# Shaping a minibinder for an ATP-binding cassette domain

The target, a bacterial ATP-binding cassette domain-containing protein: MPGVARVAPGVAVSVRDLWFSYRDAAPILRGVTFDARAGEMTVILGESGGGKTTLLRILKGLVMPLRGEIEILSSPLKRGLMGRLDPRVAYIPQQLGLIRSQSVVTNVLTGALARTGTLRSLLGLMPVEHTEEAEAILHMLGIGEKAALPVQTLSGGERQRVAIARSLMQHPTVILADEFVSQLDIVTSREIMSLARDVADRGVALVMTTHELDLAREFADRVIVLRDGAVALDSPAREVDEAALVKAIRG

The starting minibinder, 66 residues long: MTMREFVIRLLKALRKDLEEEGEEYLYEIEDELIILLDVVADDGNKELVEFVQELLKEVQEEIEKQ

Co-folded model of the target and the binder:
């Protein structure tokens, strides 16, 4: 259907004037403002120690900002007094956070806990459909045959697929991924980035950090450069070349 | 299996992984425990809440030693 206008995804994550510092230290984040769109991959670039991980932890709700507003689908990020986290936000730390001794499917099922909620807990029953959904997601991600294996037996890239599956079990609006492919060889990294892009294309906003310019240029819909805790560049990936990215990173 | 039994199984596995693998995964384990604490606190099960709180405290103390 040539000529059919592509429907732009709506804003899934809205970040406005976000500040953070550790007690008495210089600010780690300085008025960070950006949007991430549903169905798109937004890649945040920057040097090590420039605030990327801190930003993702704040978006997950693990760290409290000094100032700023975070909205998921135009409603505030939920931050419970007892540490309740917003189930609309899934987070993949660099070390993946998988329970290595447990099966693939068990790890994936943990994602459902974030959305199962109080009512299901009060009933005391594990819904059978969660296992069926976990297996369907694992099949979709190309690792369904390994659902019963312990995570520790998996090779490179397979653990990332499990982490993605766990995130999808949350039925998230956004998936945050911190240096998600940094531990992988380049061929496997490209495979996992392609898979992550397929996930974003299904309507999830994917926000990932990396220091790898070539992966960002190849796979991102939008690139944000974080320098000295501030947004130095925020552009569609197709509208920026490598020289502009290097300049934004270095100053 | 009940949701409660599943959570308890996960917590025991996390504790074992913490004891064996330890410090590489402390922040990830902390994240999982915070999520589980939120779920079990809404359930009102005092024993499960205390179990999760104790394990989370152990993880947080290990993080502080870093």
């Amino acid at each position: 259907m040539p000529g059919v206008a592509r429907v732009a995804p709506g804003v899934a994550v809205s970040v406005r004037d976000l500040w953070f510092s550790y007690r008495d230290a210089a600010p780690i984040l300085r008025g960070v403002t950006f949007d991430a769109r549903a169905g798109e991959m937004t890649v945040i670039l920057g040097e090590s120690g420039g605030g990327k991980t801190t930003l993702l932890r704040i978006l997950k709700g693990l760290v409290m900002p000094l100032r700023g507003e975070i909205e998921i689908l135009s409603s505030p990020l939920k931050r419970g007094l007892m540490g309740r986290l917003d189930p609309r936000v899934a987070y993949i730390p660099q070390q993946l956070g998988l329970i290595r001794s447990q099966s693939v499917v068990t790890n994936v099922l943990t994602g459902a806990l974030a959305r199962t909620g109080t009512l299901r807990s009060l009933l005391g029953l594990m819904p059978v459909e969660h296992t069926e959904e976990a297996e369907a997601i694992l099949h979709m991600l190309g690792i369904g045959e390994k659902a019963a294996l312990p995570v520790q037996t998996l090779s490179g890239g397979e653990r990332q697929r499990v982490a993605i599956a766990r995130s999808l079990m949350q039925h998230p609006t956004v998936i945050l991924a911190d240096e998600f492919v940094s531990q992988l060889d380049i061929v496997t990294s490209r495979e996992i980035m392609s898979l992550a892009r397929d996930v974003a294309d299904r309507g999830v906003a994917l926000v990932m950090t990396t220091h790898e310019l070539d992966l960002a240029r190849e796979f991102a819909d939008r690139v944000i450069v974080l320098r000295d805790g501030a947004v130095a560049l925020d552009s569609p990936a197709r509208e920026v070349d490598e020289a502009a990215l290097v300049k934004a990173i270095r100053g | 299996m009940t949701m409660r039994e599943f959570v308890i199984r996960l917590l025991k596995a996390l504790r074992k992984d913490l004891e064996e693998e330890g410090e590489e995964y402390l922040y990830e384990i902390e994240d999982e425990l915070i999520i589980l604490l939120d779920v079990v606190a809404d359930d009102g099960n005092k024993e499960l809440v205390e179990f999760v709180q104790e394990l989370l405290k152990e993880v947080q103390e290990e993080i502080e030693k870093q």

The target site combines nonpolar residues, including Ile99, Leu113 and Met126, with polar loop residues such as Arg84, Gln95 and Arg100. The binder meets it mainly through its long first helix. All structures and binding outcomes here are computed predictions, and none has been measured.

## Along the first helix

Problem: How do Glu28Trp and Leu36Tyr together affect the binder?

Solution: Predicted affinity hardly changes, so neither is kept. Trp28 exchanges target Gln95 for Gly97, Leu98 and Ile99, while Tyr36 reaches target Leu113. The binder shifts and loses other contacts, perhaps cancelling these gains.

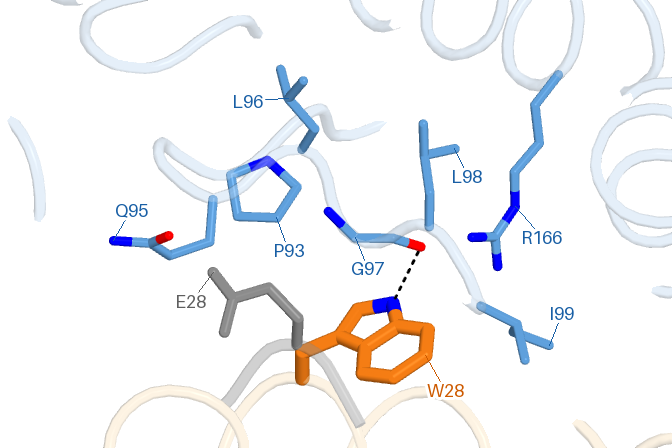
Glu28Trp, with the old side chain gray, the new one orange, and target residues including Gln95 and Ile99 blue. Only one of the repeated predictions is pictured each time, with dashes for its possible hydrogen bonds; a bond that most other predictions lack is treated as absent in the text.

Problem: What does Ile35Tyr do?

Solution: Predicted affinity rises sharply, making this the best design so far. Ile35 has no steady partner, whereas Tyr35 rests against target Thr110, Leu113 and Ala114 and hydrogen-bonds to the backbone of Thr110 and Ala114. The larger ring probably fills unused space.

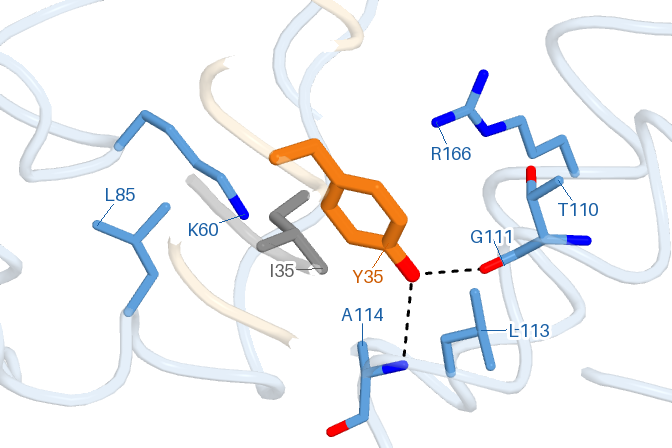
Ile35Tyr with target Thr110, Leu113 and Ala114.

Problem: With Tyr35 in place, what follows from Val40Ala and Asp42Glu?

Solution: The variant ranks far lower. Beforehand, Val40 grazes target Leu122 and Asp42 meets target Arg84. Afterward, the binder cannot be placed reliably, so contacts offer no explanation.

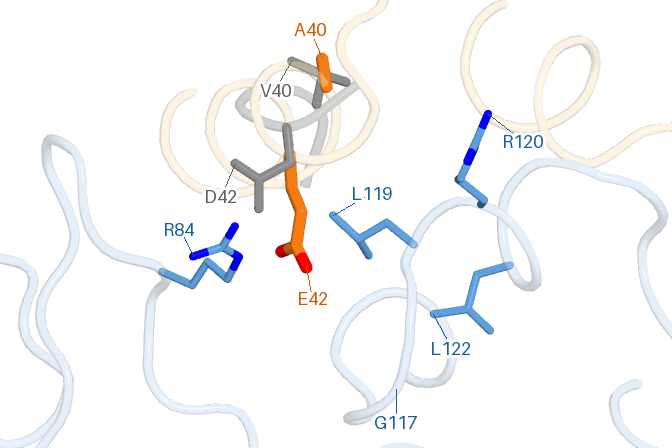
Val40Ala and Asp42Glu with target Arg84 and Leu122.

Problem: How do Glu21Phe and Glu28Tyr fare?

Solution: Predicted affinity falls steeply. Phe21 leans on target Arg100, which Glu21 only brushes, and Tyr28 keeps target Gln95 while adding Pro93. However, binder Glu32 loses target Ile99 and binder Tyr35 loses target Thr110, suggesting that the added bulk disturbs packing.

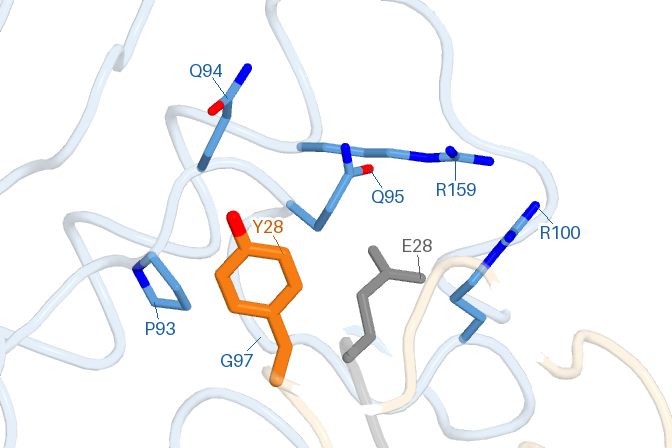
Glu28Tyr with target Pro93 and Gln95.

Problem: What about Val7Arg, near the start of the helix?

Solution: It is predicted to be very damaging. Either side chain touches target Leu113, but binder Met3 and Arg4 now lose target Leu122. A long, charged residue probably suits this nonpolar patch poorly.

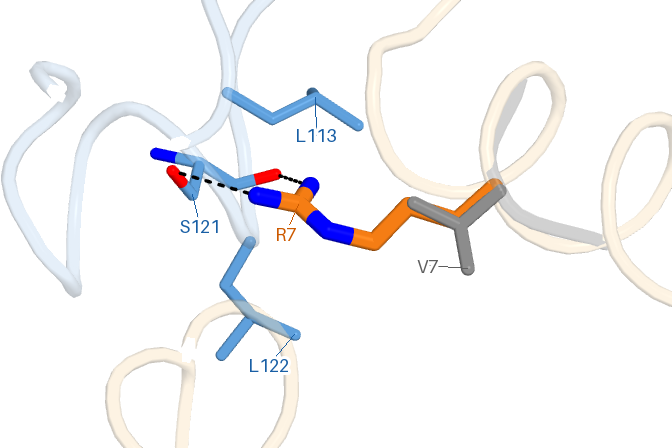
Val7Arg with target Leu113 and Leu122.

Problem: Where does a trial of Leu36Gln and Val39Ala rank?

Solution: It ranks far lower. Leu36 originally skims target Leu113, and Val39 sits against target Leu113 and Leu122. Both substitutions reduce nonpolar surface, a possible cause, though the variant yields no dependable arrangement to inspect.

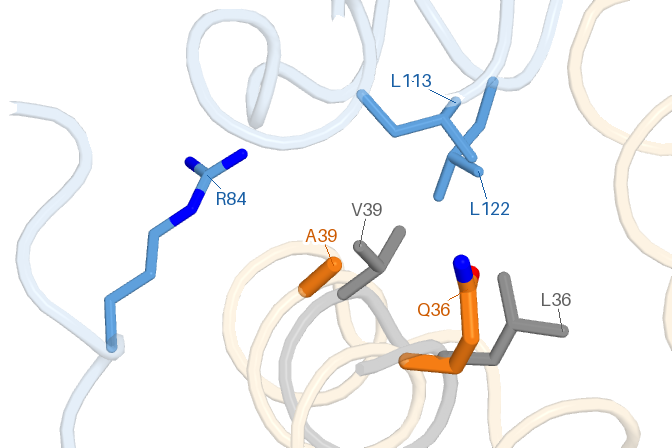
Leu36Gln and Val39Ala with target Leu113 and Leu122.

Problem: What happens with Glu28Leu and Ile34Lys?

Solution: Predicted affinity is much lower. Before the change, Glu28 contacts target Gln95 and Ile34 just reaches target Leu62. The new complex is too uncertain to explain the loss or implicate either substitution.

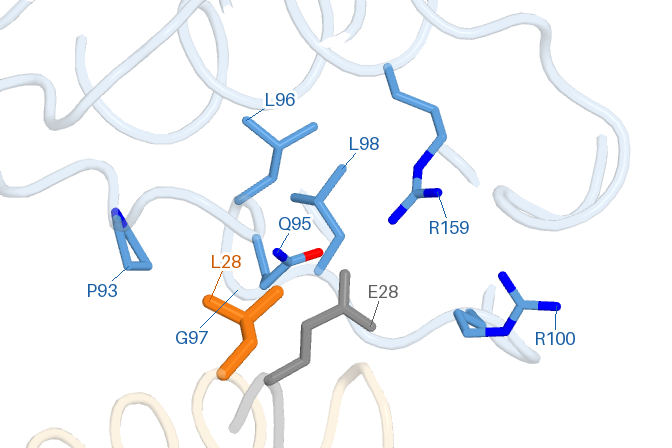
Glu28Leu, laid onto the earlier design's pose, with target Gln95 and Gly97.

## Around target Ile99 and Ala114

Problem: How does Leu14Phe compare with the best design so far?

Solution: It is far inferior by the score. Leu14 nestles against target Ile99, while the variant has no trustworthy placement. A rigid ring may not fit where leucine does.

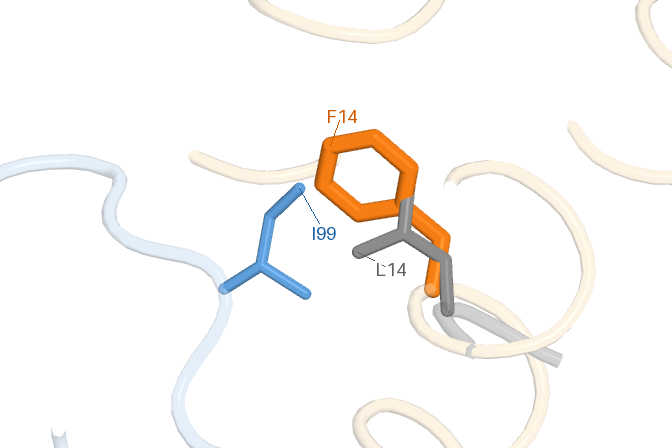
Leu14Phe with target Ile99.

Problem: What comes of Val39Gln and Asp42Gln, near the end of the helix?

Solution: Predicted affinity falls. The binder shifts, and both glutamines hydrogen-bond to target Gln170, but binder positions 3 and 39 lose target Leu122. The new bonds may not repay the cost of drawing polar groups out of water.

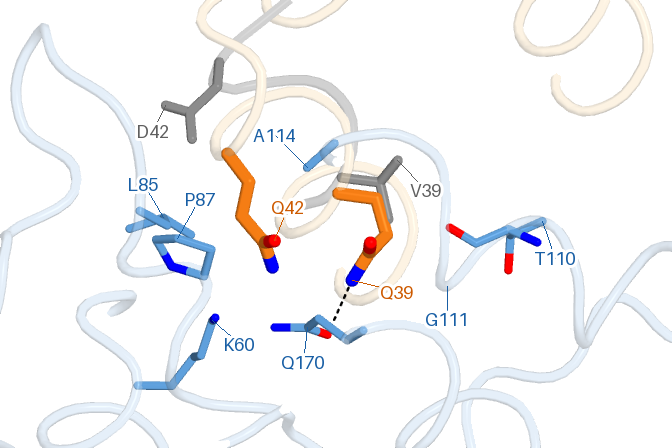
Val39Gln and Asp42Gln with target Ala114 and Gln170, the old binder laid onto the new pose.

Problem: What is the effect of Leu14Tyr?

Solution: The design ranks far lower. Tyr14 retains target Ile99, but binder Glu32 loses that residue, and binder Asp38 loses its salt bridge to target Arg84. Together with Leu14Phe, this suggests that position 14 has little room for an aromatic ring.

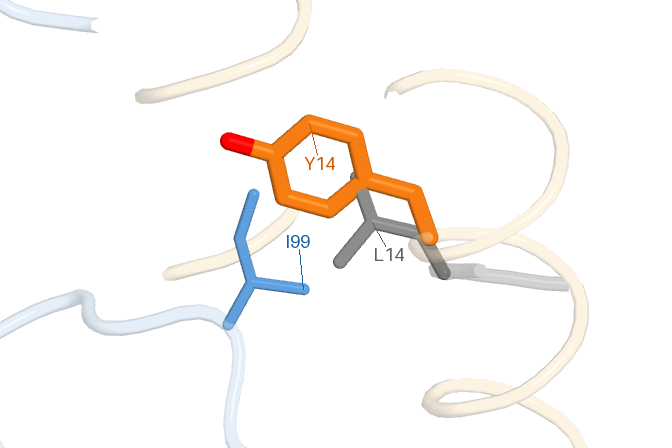
Leu14Tyr with target Ile99.

## The far end of the helix

Problem: What do Asp38Ser and Asp42Thr do together?

Solution: Predicted affinity is much higher, and both join Tyr35 in the best design so far. As the binder shifts, position 38 trades its salt bridge with target Arg84 for contact with target Lys60 and Leu62. Where Asp42 only rests on target Arg84, Thr42 bonds to it through its own backbone, fits against target Leu85, Pro87 and Ala114, and hydrogen-bonds to the Ala114 backbone. Small, neutral residues may allow closer seating, though neither can be credited alone.

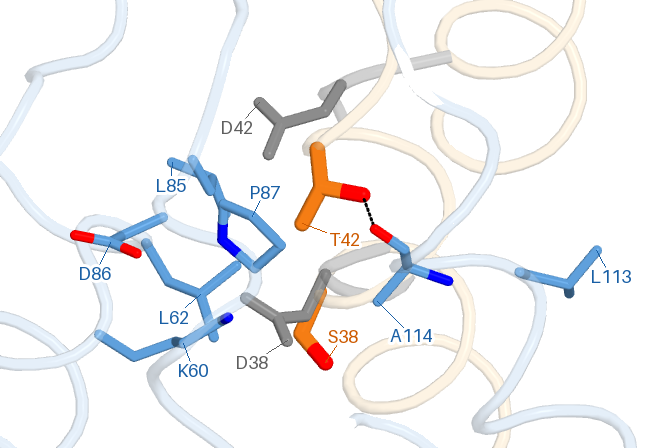
Asp38Ser and Asp42Thr with target Lys60, Leu62, Pro87 and Ala114, the old binder laid onto the new pose.

Problem: On this background, how do Tyr25Trp and Asp43Ser fare?

Solution: They are predicted to be tolerated, without gain, and are not kept. Either ring at 25 lies against target Arg100. Ser43 gives up a salt bridge to target Arg120 and touches target Thr116, so that bridge appears dispensable.

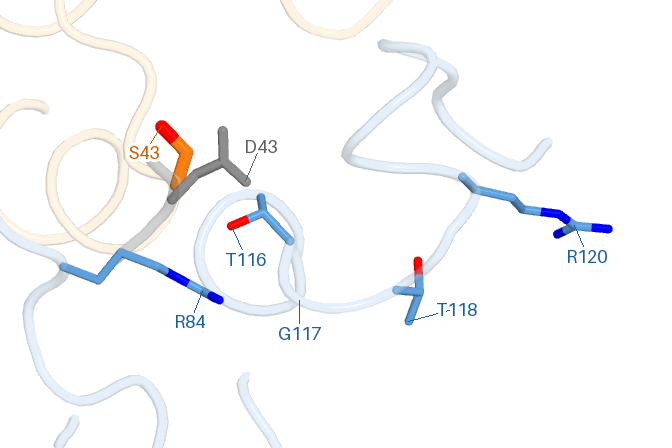
Asp43Ser with target Thr116 and Arg120.

Problem: What does one extra carbon, in Val39Leu, do?

Solution: Predicted affinity falls sharply. Val39 contacts target Leu113 and Ala114, whereas Leu39 meets target Thr110, and binder Thr42 loses its bond to target Ala114. Valine's compact, branched shape probably matters, consistent with the alanine and glutamine pairs.

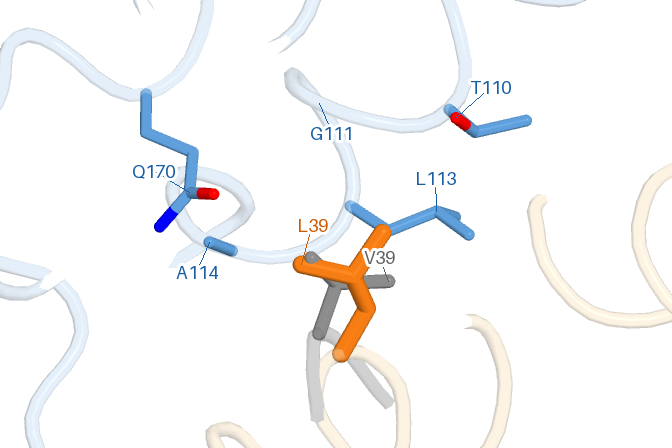
Val39Leu with target Thr110, Leu113 and Ala114.

Problem: Where do Tyr35Phe and Leu37Ile leave the design?

Solution: It ranks about level, and neither is adopted. Phe35 keeps tyrosine's current partners, target Pro93 and Arg166, and swaps target Gly97 for Thr110. Ile37 loosens contact with target Leu62. In this pose, the ring at 35 seems more important than its hydroxyl.

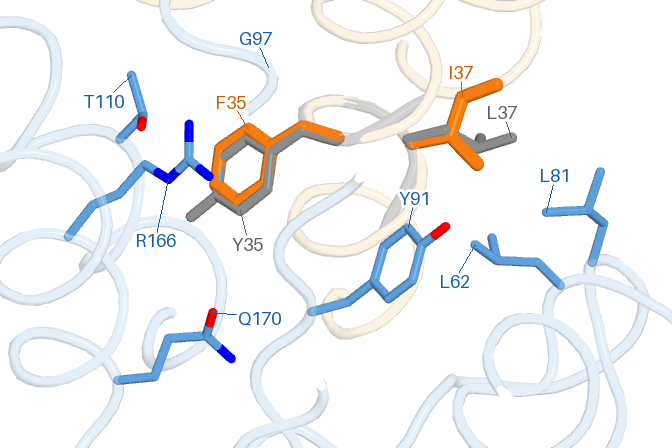
Tyr35Phe and Leu37Ile with target Leu62, Thr110 and Arg166.

## The target loops around Ser101 and Met126

Problem: What results from Asp17Glu and Asp43Thr?

Solution: The pair is superior by the score and is carried forward. Glu17 keeps aspartate's hydrogen bond to target Ser101 and adds bonds to the target backbone at Arg100 and Ser101, plausibly through its longer reach. Thr43 exchanges target Arg120 for Thr116. The trial does not separate their contributions.

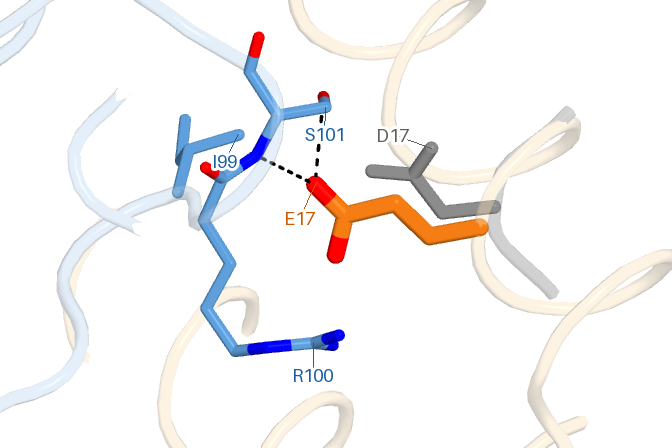
Asp17Glu with target Arg100 and Ser101.

Problem: How does the design respond to Met3Phe and Leu36Pro?

Solution: The pair is predicted to be severely damaging. Phe3 keeps methionine's partners and adds others, including target Leu125 and Pro127. Pro36 loses a faint contact with target Leu113, and binder Tyr35 loses its hydrogen bond to target Thr110. Proline may distort the helix, though neither substitution is tested alone.

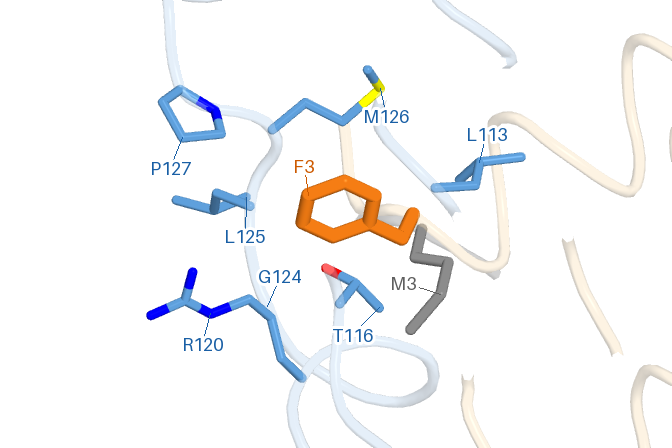
Met3Phe with target Leu113, Met126 and Pro127.

Problem: What does Tyr25Arg do?

Solution: Predicted affinity is essentially unchanged, and tyrosine stays. Arg25 still lies against target Arg100 despite their like charges, perhaps because water screens the repulsion.

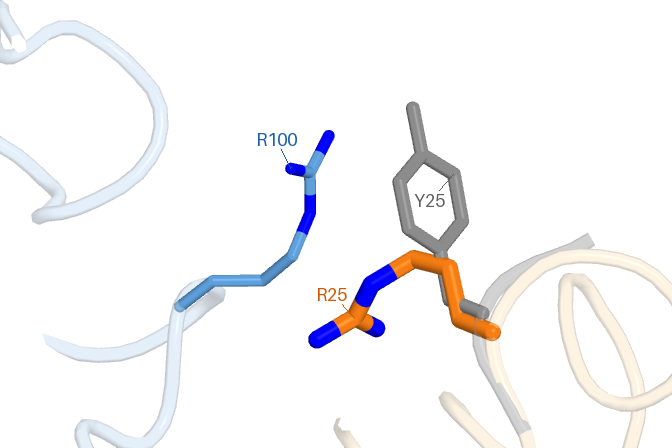
Tyr25Arg with target Arg100.

## The whole interface

The best design overall carries Asp17Glu, Ile35Tyr, Asp38Ser, Asp42Thr and Asp43Thr, and its predicted affinity is far higher than the starting design's.

Its sequence: MTMREFVIRLLKALRKELEEEGEEYLYEIEDELIYLLSVVATTGNKELVEFVQELLKEVQEEIEKQ

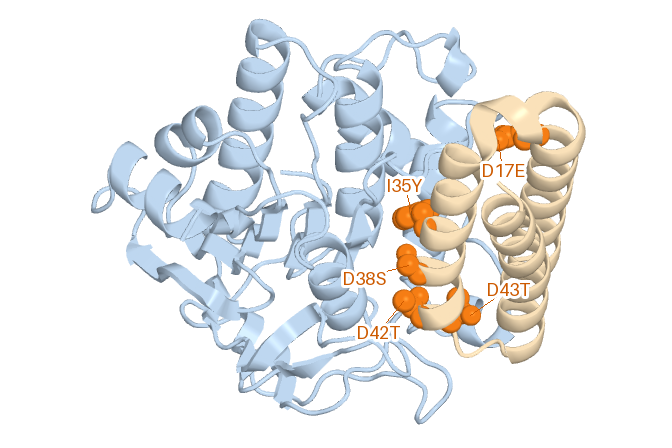
The final complex, with the target pale blue, the binder pale orange, and side chains that differ from the start as orange spheres.

The predictions favor an aromatic ring at binder position 35, beside target Pro93, Thr110 and Arg166. They also favor small, neutral polar residues together at 38 and 42, and glutamate at 17, reaching target Ser101, paired with threonine at 43.

Nonpolar contacts appear to depend on fit, with valine preferred at 7 and 39 against target Leu113, and leucine at 14 against target Ile99. Position 25 is more forgiving, accepting several large side chains. The predictions argue against arginine at 7, aromatic rings at 14, leucine at 39 and, less certainly, proline within the helix.